The starting design was an 85-residue minibinder that laid two helices against its target, a 4Fe-4S ferredoxin-type domain-containing protein from Lentisphaerota. All structures and binding effects described here were predicted by computation, and none was measured.

Target sequence: MSKKYRVCITQEECKGCKRCITACPKNLIDIGNELNKQGYFSARVEHPEDCIGCGSCFLQCPEPGAITIYQTEE

Starting design: GPQDLEYELKKLKKRIKKQKEKLKNNPLKDNERLFQVKILAKIMKKVYKSPKYRKEIIKIIEDFKEFAKEMKYYKLAKILEEILQ

Predicted structure:
């Protein structure tokens, strides 16, 4: 059965606060190893199609444009 | 207990502004565009239930609904209207 959701992090909007890592029940998010243009190690999503669409990471993130959750199927 | 509603409202305003920008610039399908707004609707309803911030959240929701109508995003406008019911 295909997943209905996908989570993306816009790396240049992320400031590396790590709240999304703790929030994700599927443990899909970790800190990357490259600095973004603002000088932060941005969060990265390992398996974005494993997202269950709960919204916790988006709701916890203080940066309004850093996290996007797509519903890809209904 | 729960977080301060003032903080949630301040954060919500920033997220709505960003969503408006994305909706103007993103040609994605309705279901892909709308999912984050459905998540935000939970917070909008929470603030709407509070008498202290109700007038302010109504103005915010109505403004966002009018934006949606101008962009012809009628499913979005319906979601926003349903919060007020």
């Amino acid at each position: 059965m295909s997943k209905k959701y996908r989570v993306c992090i816009t790396q240049e909007e992320c400031k590396g606060c790590k709240r999304c890592i703790t929030a994700c029940p599927k443990n899909l998010i970790d800190i990357g190893n490259e600095l973004n243009k603002q000088g932060y190690f941005s969060a990265r999503v390992e398996h974005p199609e494993d997202c269950i669409g709960c919204g916790s990471c988006f709701l916890q993130c203080p940066e309004p444009g850093a996290i996007t959750i797509y519903q890809t199927e209904e | 207990g729960p977080q301060d509603l003032e903080y949630e409202l301040k954060k919500l305003k920033k997220r709505i502004k960003k969503q408006k920008e994305k909706l103007k610039n993103n040609p994605l399908k309705d279901n892909e565009r709308l999912f984050q707004v459905k998540i935000l609707a939970k917070i909008m309803k929470k603030v709407y239930k509070s008498p202290k911030y109700r007038k302010e959240i109504i103005k915010i929701i109505e403004d966002f609904k009018e934006f949606a109508k101008e962009m012809k995003y009628y499913k979005l406008a319906k979601i926003l209207e349903e919060i007020l019911q």

From the binder's first helix, K11, R15, K18 and K22 reached the target between L59 and T68. From the second, F35, Q36, I39, L40 and I43 covered a largely nonpolar surface that included target Y5, G53, G55, F58, L59 and I69. All substitutions were in the binder, and each step was made from, and compared with, the best design so far.

The first step combined R15F and L28Y. R15 had hydrogen-bonded to the backbone of target F58, L59 and C61, and L28, in a loop, had rested on target Y70. The pair left predicted affinity about unchanged and was not kept. F15 lay against target F58 and P64, Y28 found no lasting partner, and binder N31 lost its bond to target Q71. Nonpolar contact from the ring may have offset the lost hydrogen bonds.

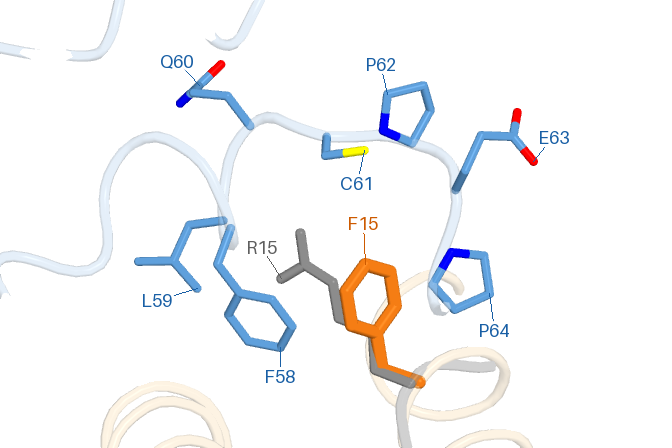
R15F beside target F58, L59, C61 and P64, with the old side chain in gray, the new one in orange and target residues in blue. Throughout, dashed lines are the polar contacts of just the one model drawn; the discussion ignores those that don't recur across predictions.

The next step introduced F35Y and Q36R. F35 had contacted target Y5, G53, I69 and Q71, while Q36 had touched target F58 and T68 and hydrogen-bonded to the I69 backbone. In this variant, predicted recognition of the target was far poorer, and it was discarded. The binder could not be placed with confidence. Burying a hydroxyl or a long charged side chain here may have been costly, but the two effects could not be separated.

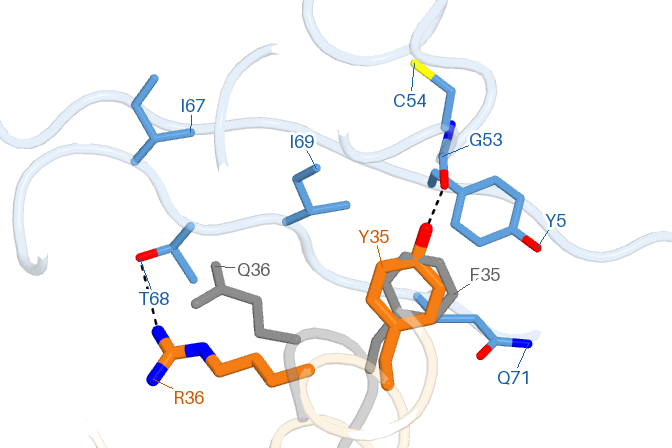
F35Y and Q36R with target Y5, G53, T68, I69 and Q71.

E32L and F35L changed a glutamate that grazed target Y70 and Q71 and the ring beside target Y5 and I69. Their predicted effect on binding was essentially null, and the starting design stayed. L32 made no stable contact, but L35 retained target Y5, G53 and I69, and binder residues 33 and 35 formed backbone hydrogen bonds with the target strand. Position 35 apparently did not require an aromatic ring.

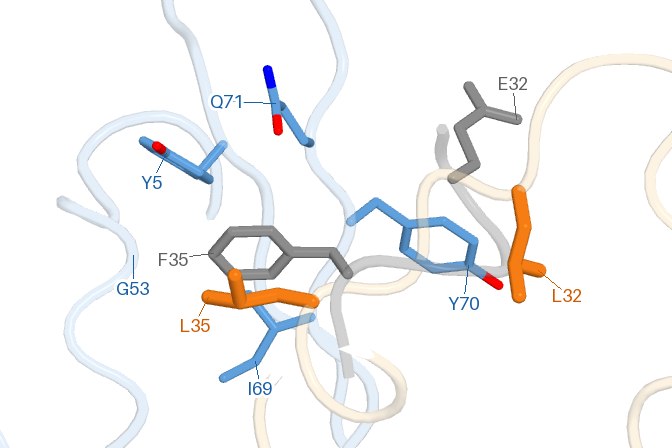
F35L and E32L with target Y5, G53, I69, Y70 and Q71.

K11T and I43S followed. K11 had hydrogen-bonded to the backbone of target L59, and I43 had leaned on the same residue. Together they kept computed affinity roughly level and were not retained. T11 only brushed target P62, and S43 scarcely reached L59, suggesting that neither original contact was essential.

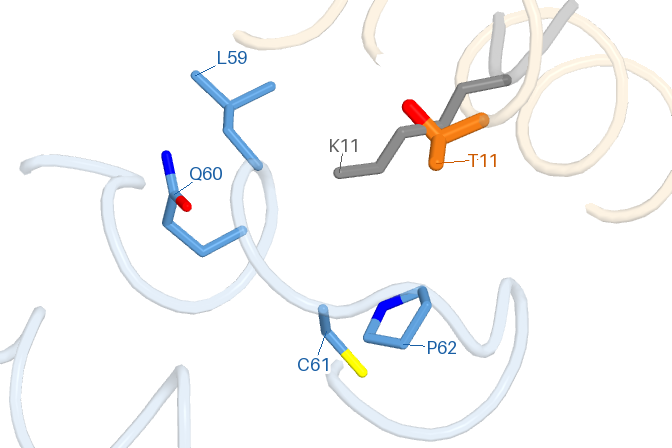
K11T near target L59, Q60, C61 and P62.

K11L alone then replaced the lysine that bonded to the target L59 backbone. Modelled recognition of the target was better, and this variant became the best design so far. L11 settled against target P62. A proline ring offers a nonpolar surface, which leucine probably covered better than either the charged lysine or the shorter threonine.

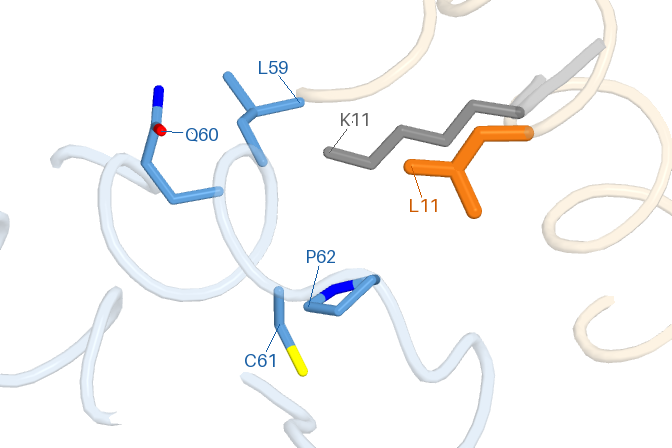
K11L near target L59, Q60, C61 and P62.

R15K and F35M were added next, at the arginine bonded to the backbone of target F58, L59 and C61 and the phenylalanine lying against target Y5, G53, I69 and Q71. The predicted effect on binding was favorable, and both were carried forward. K15 still bonded to F58 and C61, M35 kept all but Q71, and binder K42 gained a hydrogen bond to the backbone of target C54. Slimmer side chains may have let the helices seat more comfortably, though neither substitution could be credited alone.

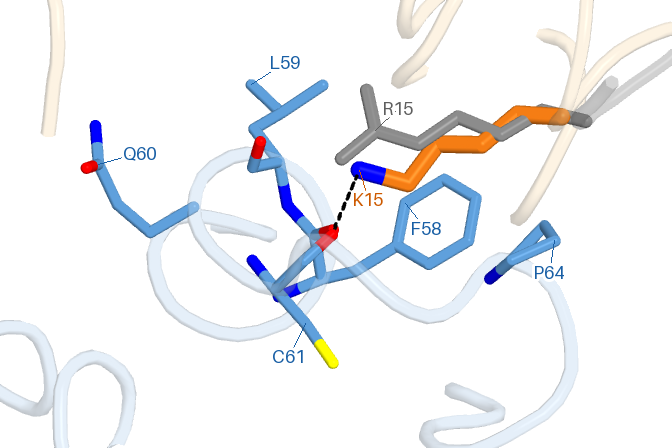
R15K beside target F58, L59, C61 and P64.

K18R and K42R exchanged lysines that had, respectively, lain across target P64 and G65 and bonded to the target C54 backbone. The pair left expected affinity much the same and was set aside. Both arginines preserved these contacts, and R18 added a salt bridge to target E13. An exposed ion pair competes with water, which may explain the lack of gain.

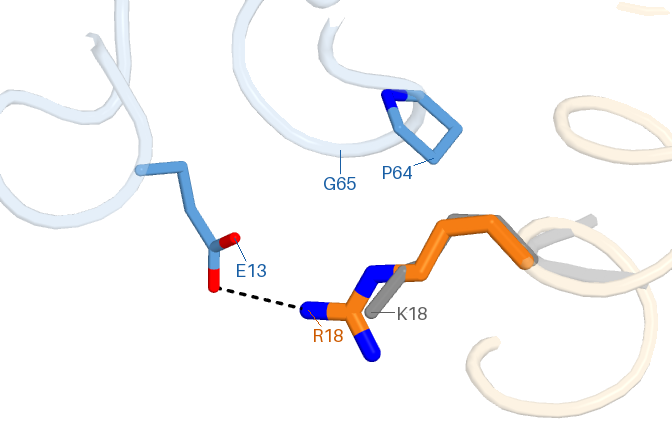
K18R with target E13, P64 and G65.

Q36L and I43V altered the glutamine bonded to the target I69 backbone and the isoleucine on target L59. Predicted recognition was intact but no better, so neither was adopted. The binder shifted, with L36 holding only target F58 and V43 nearly losing L59. Binder L40 left F58, while binder K22 gained hydrogen bonds to target T10 and G65, so new contacts may have balanced those lost.

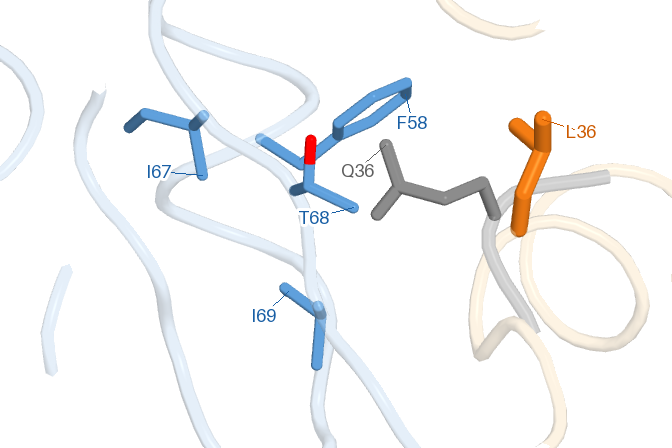
Q36L with target F58, I67, T68 and I69.

L5N and L28K replaced leucines that had no persistent contact with the target in the best design so far. The computed effect on binding was unfavorable, and the pair was dropped. Neither new residue engaged the target, so the contacts did not explain the decline. Asparagine is a poor helix former and might have unsettled the first helix.

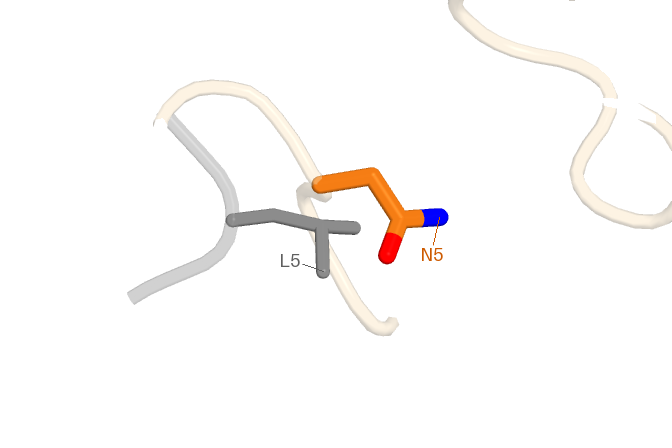
L5N, with no target residue close enough to be drawn.

K15R and E32P restored arginine at the lysine bonded to target F58 and C61 and replaced the glutamate now resting on target Y70. They sharply lowered predicted affinity and were rejected. R15 recovered its original contacts, but P32 had no steady partner. Despite new backbone bonds to the target strand, binder L11, M35 and I39 lost target P62, G53 and I69, respectively. Proline may have distorted the start of the second helix, although undoing R15K could also have contributed.

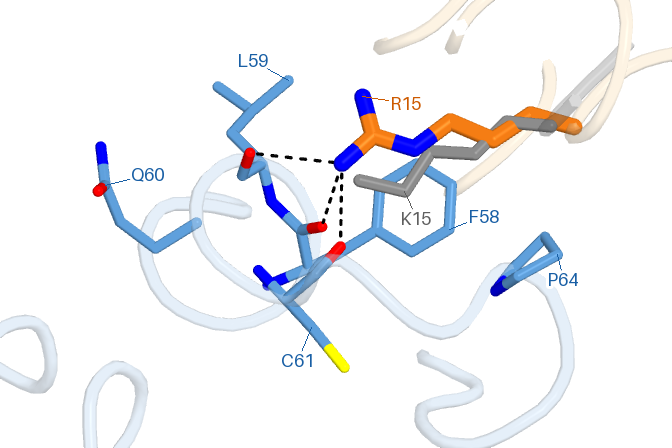
K15R beside target F58, L59, C61 and P64.

K18E and E32I changed the lysine over target P64 and G65 and the glutamate on target Y70. Modelled recognition was much poorer, and the variant was not pursued. The pose moved, leaving E18 just grazing target P62 and I32 just grazing T68 and Y70. Binder L11 slid from target P62 to L59, and binder M35 left target Y5. Since arginine at position 18 had reached target E13, glutamate may have been repelled there, but a role for I32 was not excluded.

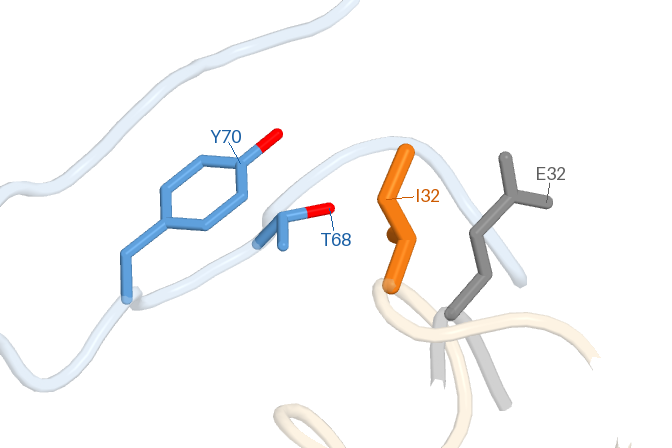
E32I near target T68 and Y70, with the old binder laid onto the new pose.

M35F and I43M were tried at the methionine against target Y5, G53 and I69 and the isoleucine against target L59. The predicted effect on binding was neutral, and neither was kept. F35 regained target Q71 and M43 stayed on L59, while binder K42 lost its bond to target C54. Both sites seemed to accept more than one hydrophobic shape.

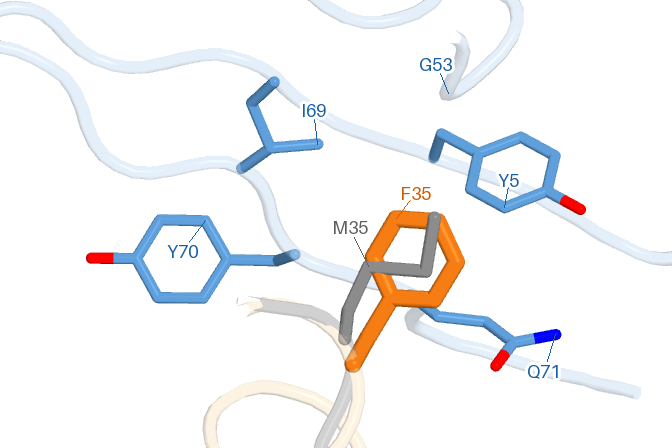
M35F with target Y5, G53, I69, Y70 and Q71.

G1L and I39T replaced the terminal glycine, which had no regular target contact, and an isoleucine touching target G55, F58, L59 and I69. The pair greatly reduced computed affinity and was discarded. L1 remained free of the target, and T39 lost I69 but kept the rest. A smaller, polar residue amid the hydrophobic patch was the likelier cause, although it was not tested alone.

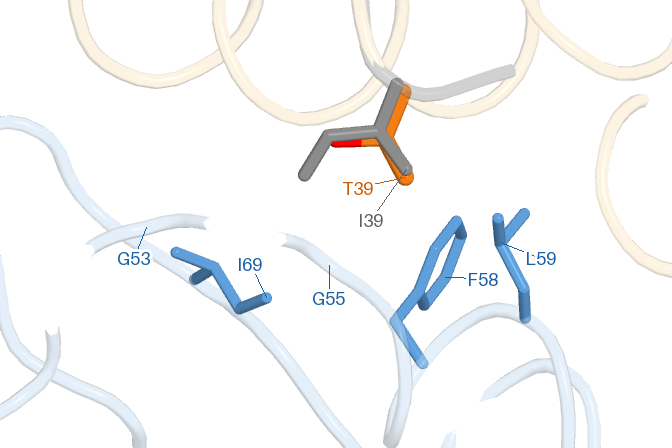
I39T with target G53, G55, F58, L59 and I69.

Q36M by itself replaced the glutamine that touched target F58 and T68 and bonded to the I69 backbone. Predicted recognition was about the same, and glutamine was retained. M36 contacted only F58, and the binder shifted, loosening the hold of its I39 and L40. Binder L12 reached target F58 and binder K22 bonded to target T10 and G65. The glutamine thus appeared to set the pose without being indispensable.

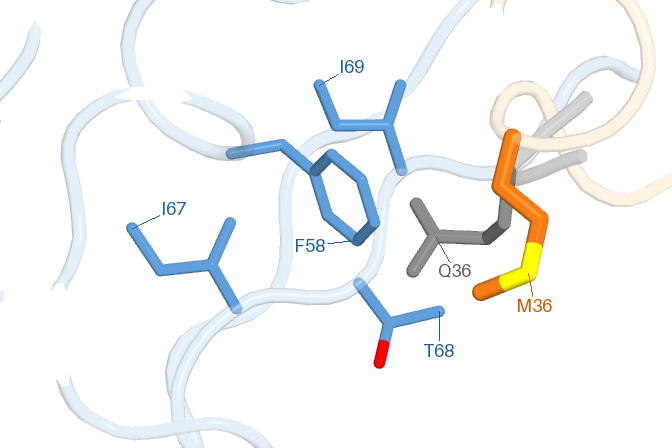
Q36M with target F58, I67, T68 and I69.

G1S was then combined with Q36M, changing the free terminal glycine along with the glutamine bonded to target I69. The expected effect on binding was again negligible, and the pair was not adopted. S1 did not engage the target, M36 held only target F58, and the pose shifted once more, with binder N31 pairing with the backbone of target E73. The terminal serine seemed to add nothing.

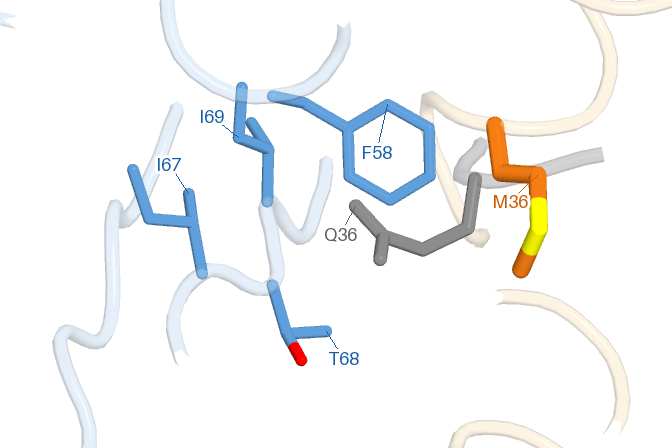
Q36M, here made alongside G1S, near target F58, T68 and I69.

K22I and Y48L replaced a lysine hydrogen-bonded to target T68 and a tyrosine with no sustained target contact. They raised predicted affinity and were carried into the best design so far. Neither new side chain touched the target steadily, so the contacts left the gain unexplained. Either might have improved packing within the binder.

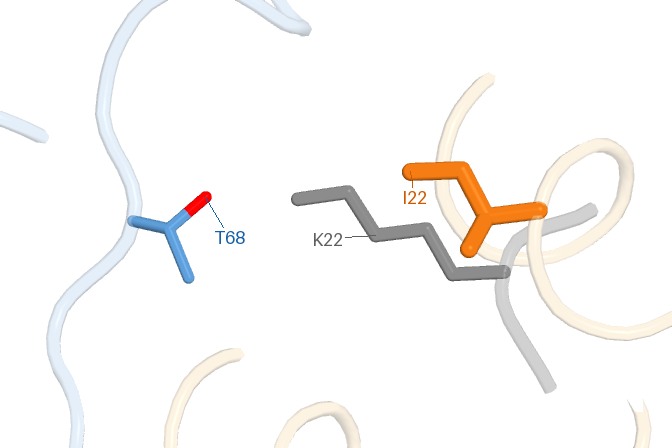
K22I near target T68.

I43H replaced the isoleucine resting on target L59. In this variant, predicted recognition was far poorer, and isoleucine was kept. H43 still contacted L59, so no lost contact accounted for the drop. Serine, valine and methionine had been tolerated here in paired substitutions, which argued against polarity or size alone. A rigid ring that was both bulky and polar may have fitted badly.

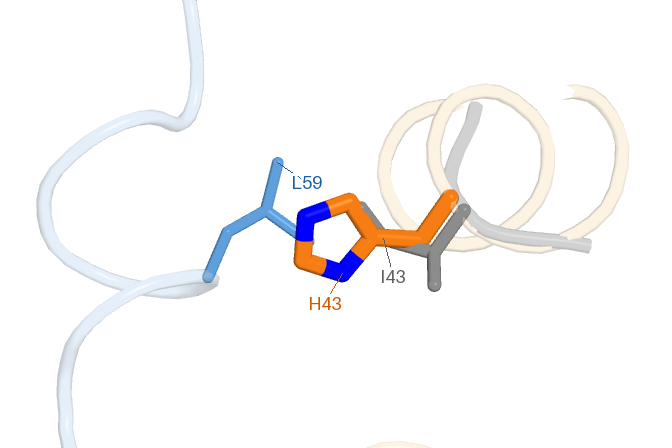
I43H against target L59.

The best design overall carried K11L, R15K, K22I, F35M and Y48L. It was predicted to bind far better than the starting design, with a confidently modelled interface that also included binder Y7 hydrogen-bonding to target R19 and binder K14 lying against target P64.

Final design: GPQDLEYELKLLKKKIKKQKEILKNNPLKDNERLMQVKILAKIMKKVLKSPKYRKEIIKIIEDFKEFAKEMKYYKLAKILEEILQ

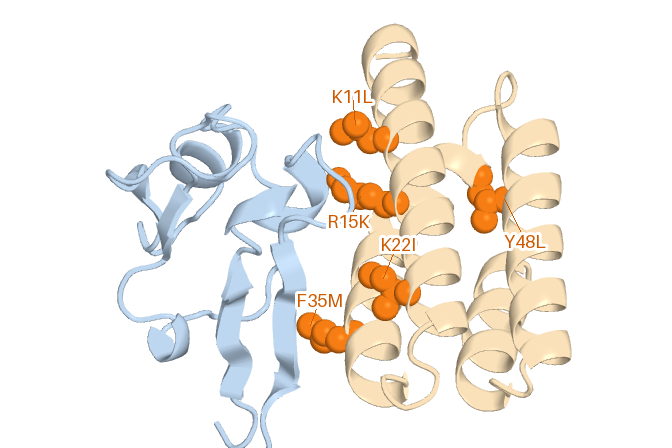
The final complex, with the target in pale blue, the binder in pale orange and side chains that differ from the start as orange spheres.

For this target, the predictions favored hydrophobic cover of its F58, L59 and I69 patch, supplied by binder I39, L40 and I43, with methionine, phenylalanine or leucine at binder position 35 facing target Y5 and I69. Leucine at position 11, against target P62, gave the only predicted gain traceable to a single substitution. Along the target loop, the preferred design used lysine at 15 for backbone hydrogen bonds and at 18 to lie over P64 and G65, where arginine also served. Glutamine at 36 bonded to the target strand, though leucine or methionine gave similar predicted binding in a shifted pose. The predictions argued most directly against histidine at 43. They also disfavored, with less certainty because each came in a pair, threonine at 39, glutamate at 18, proline or isoleucine at 32, and the combinations F35Y with Q36R and L5N with L28K.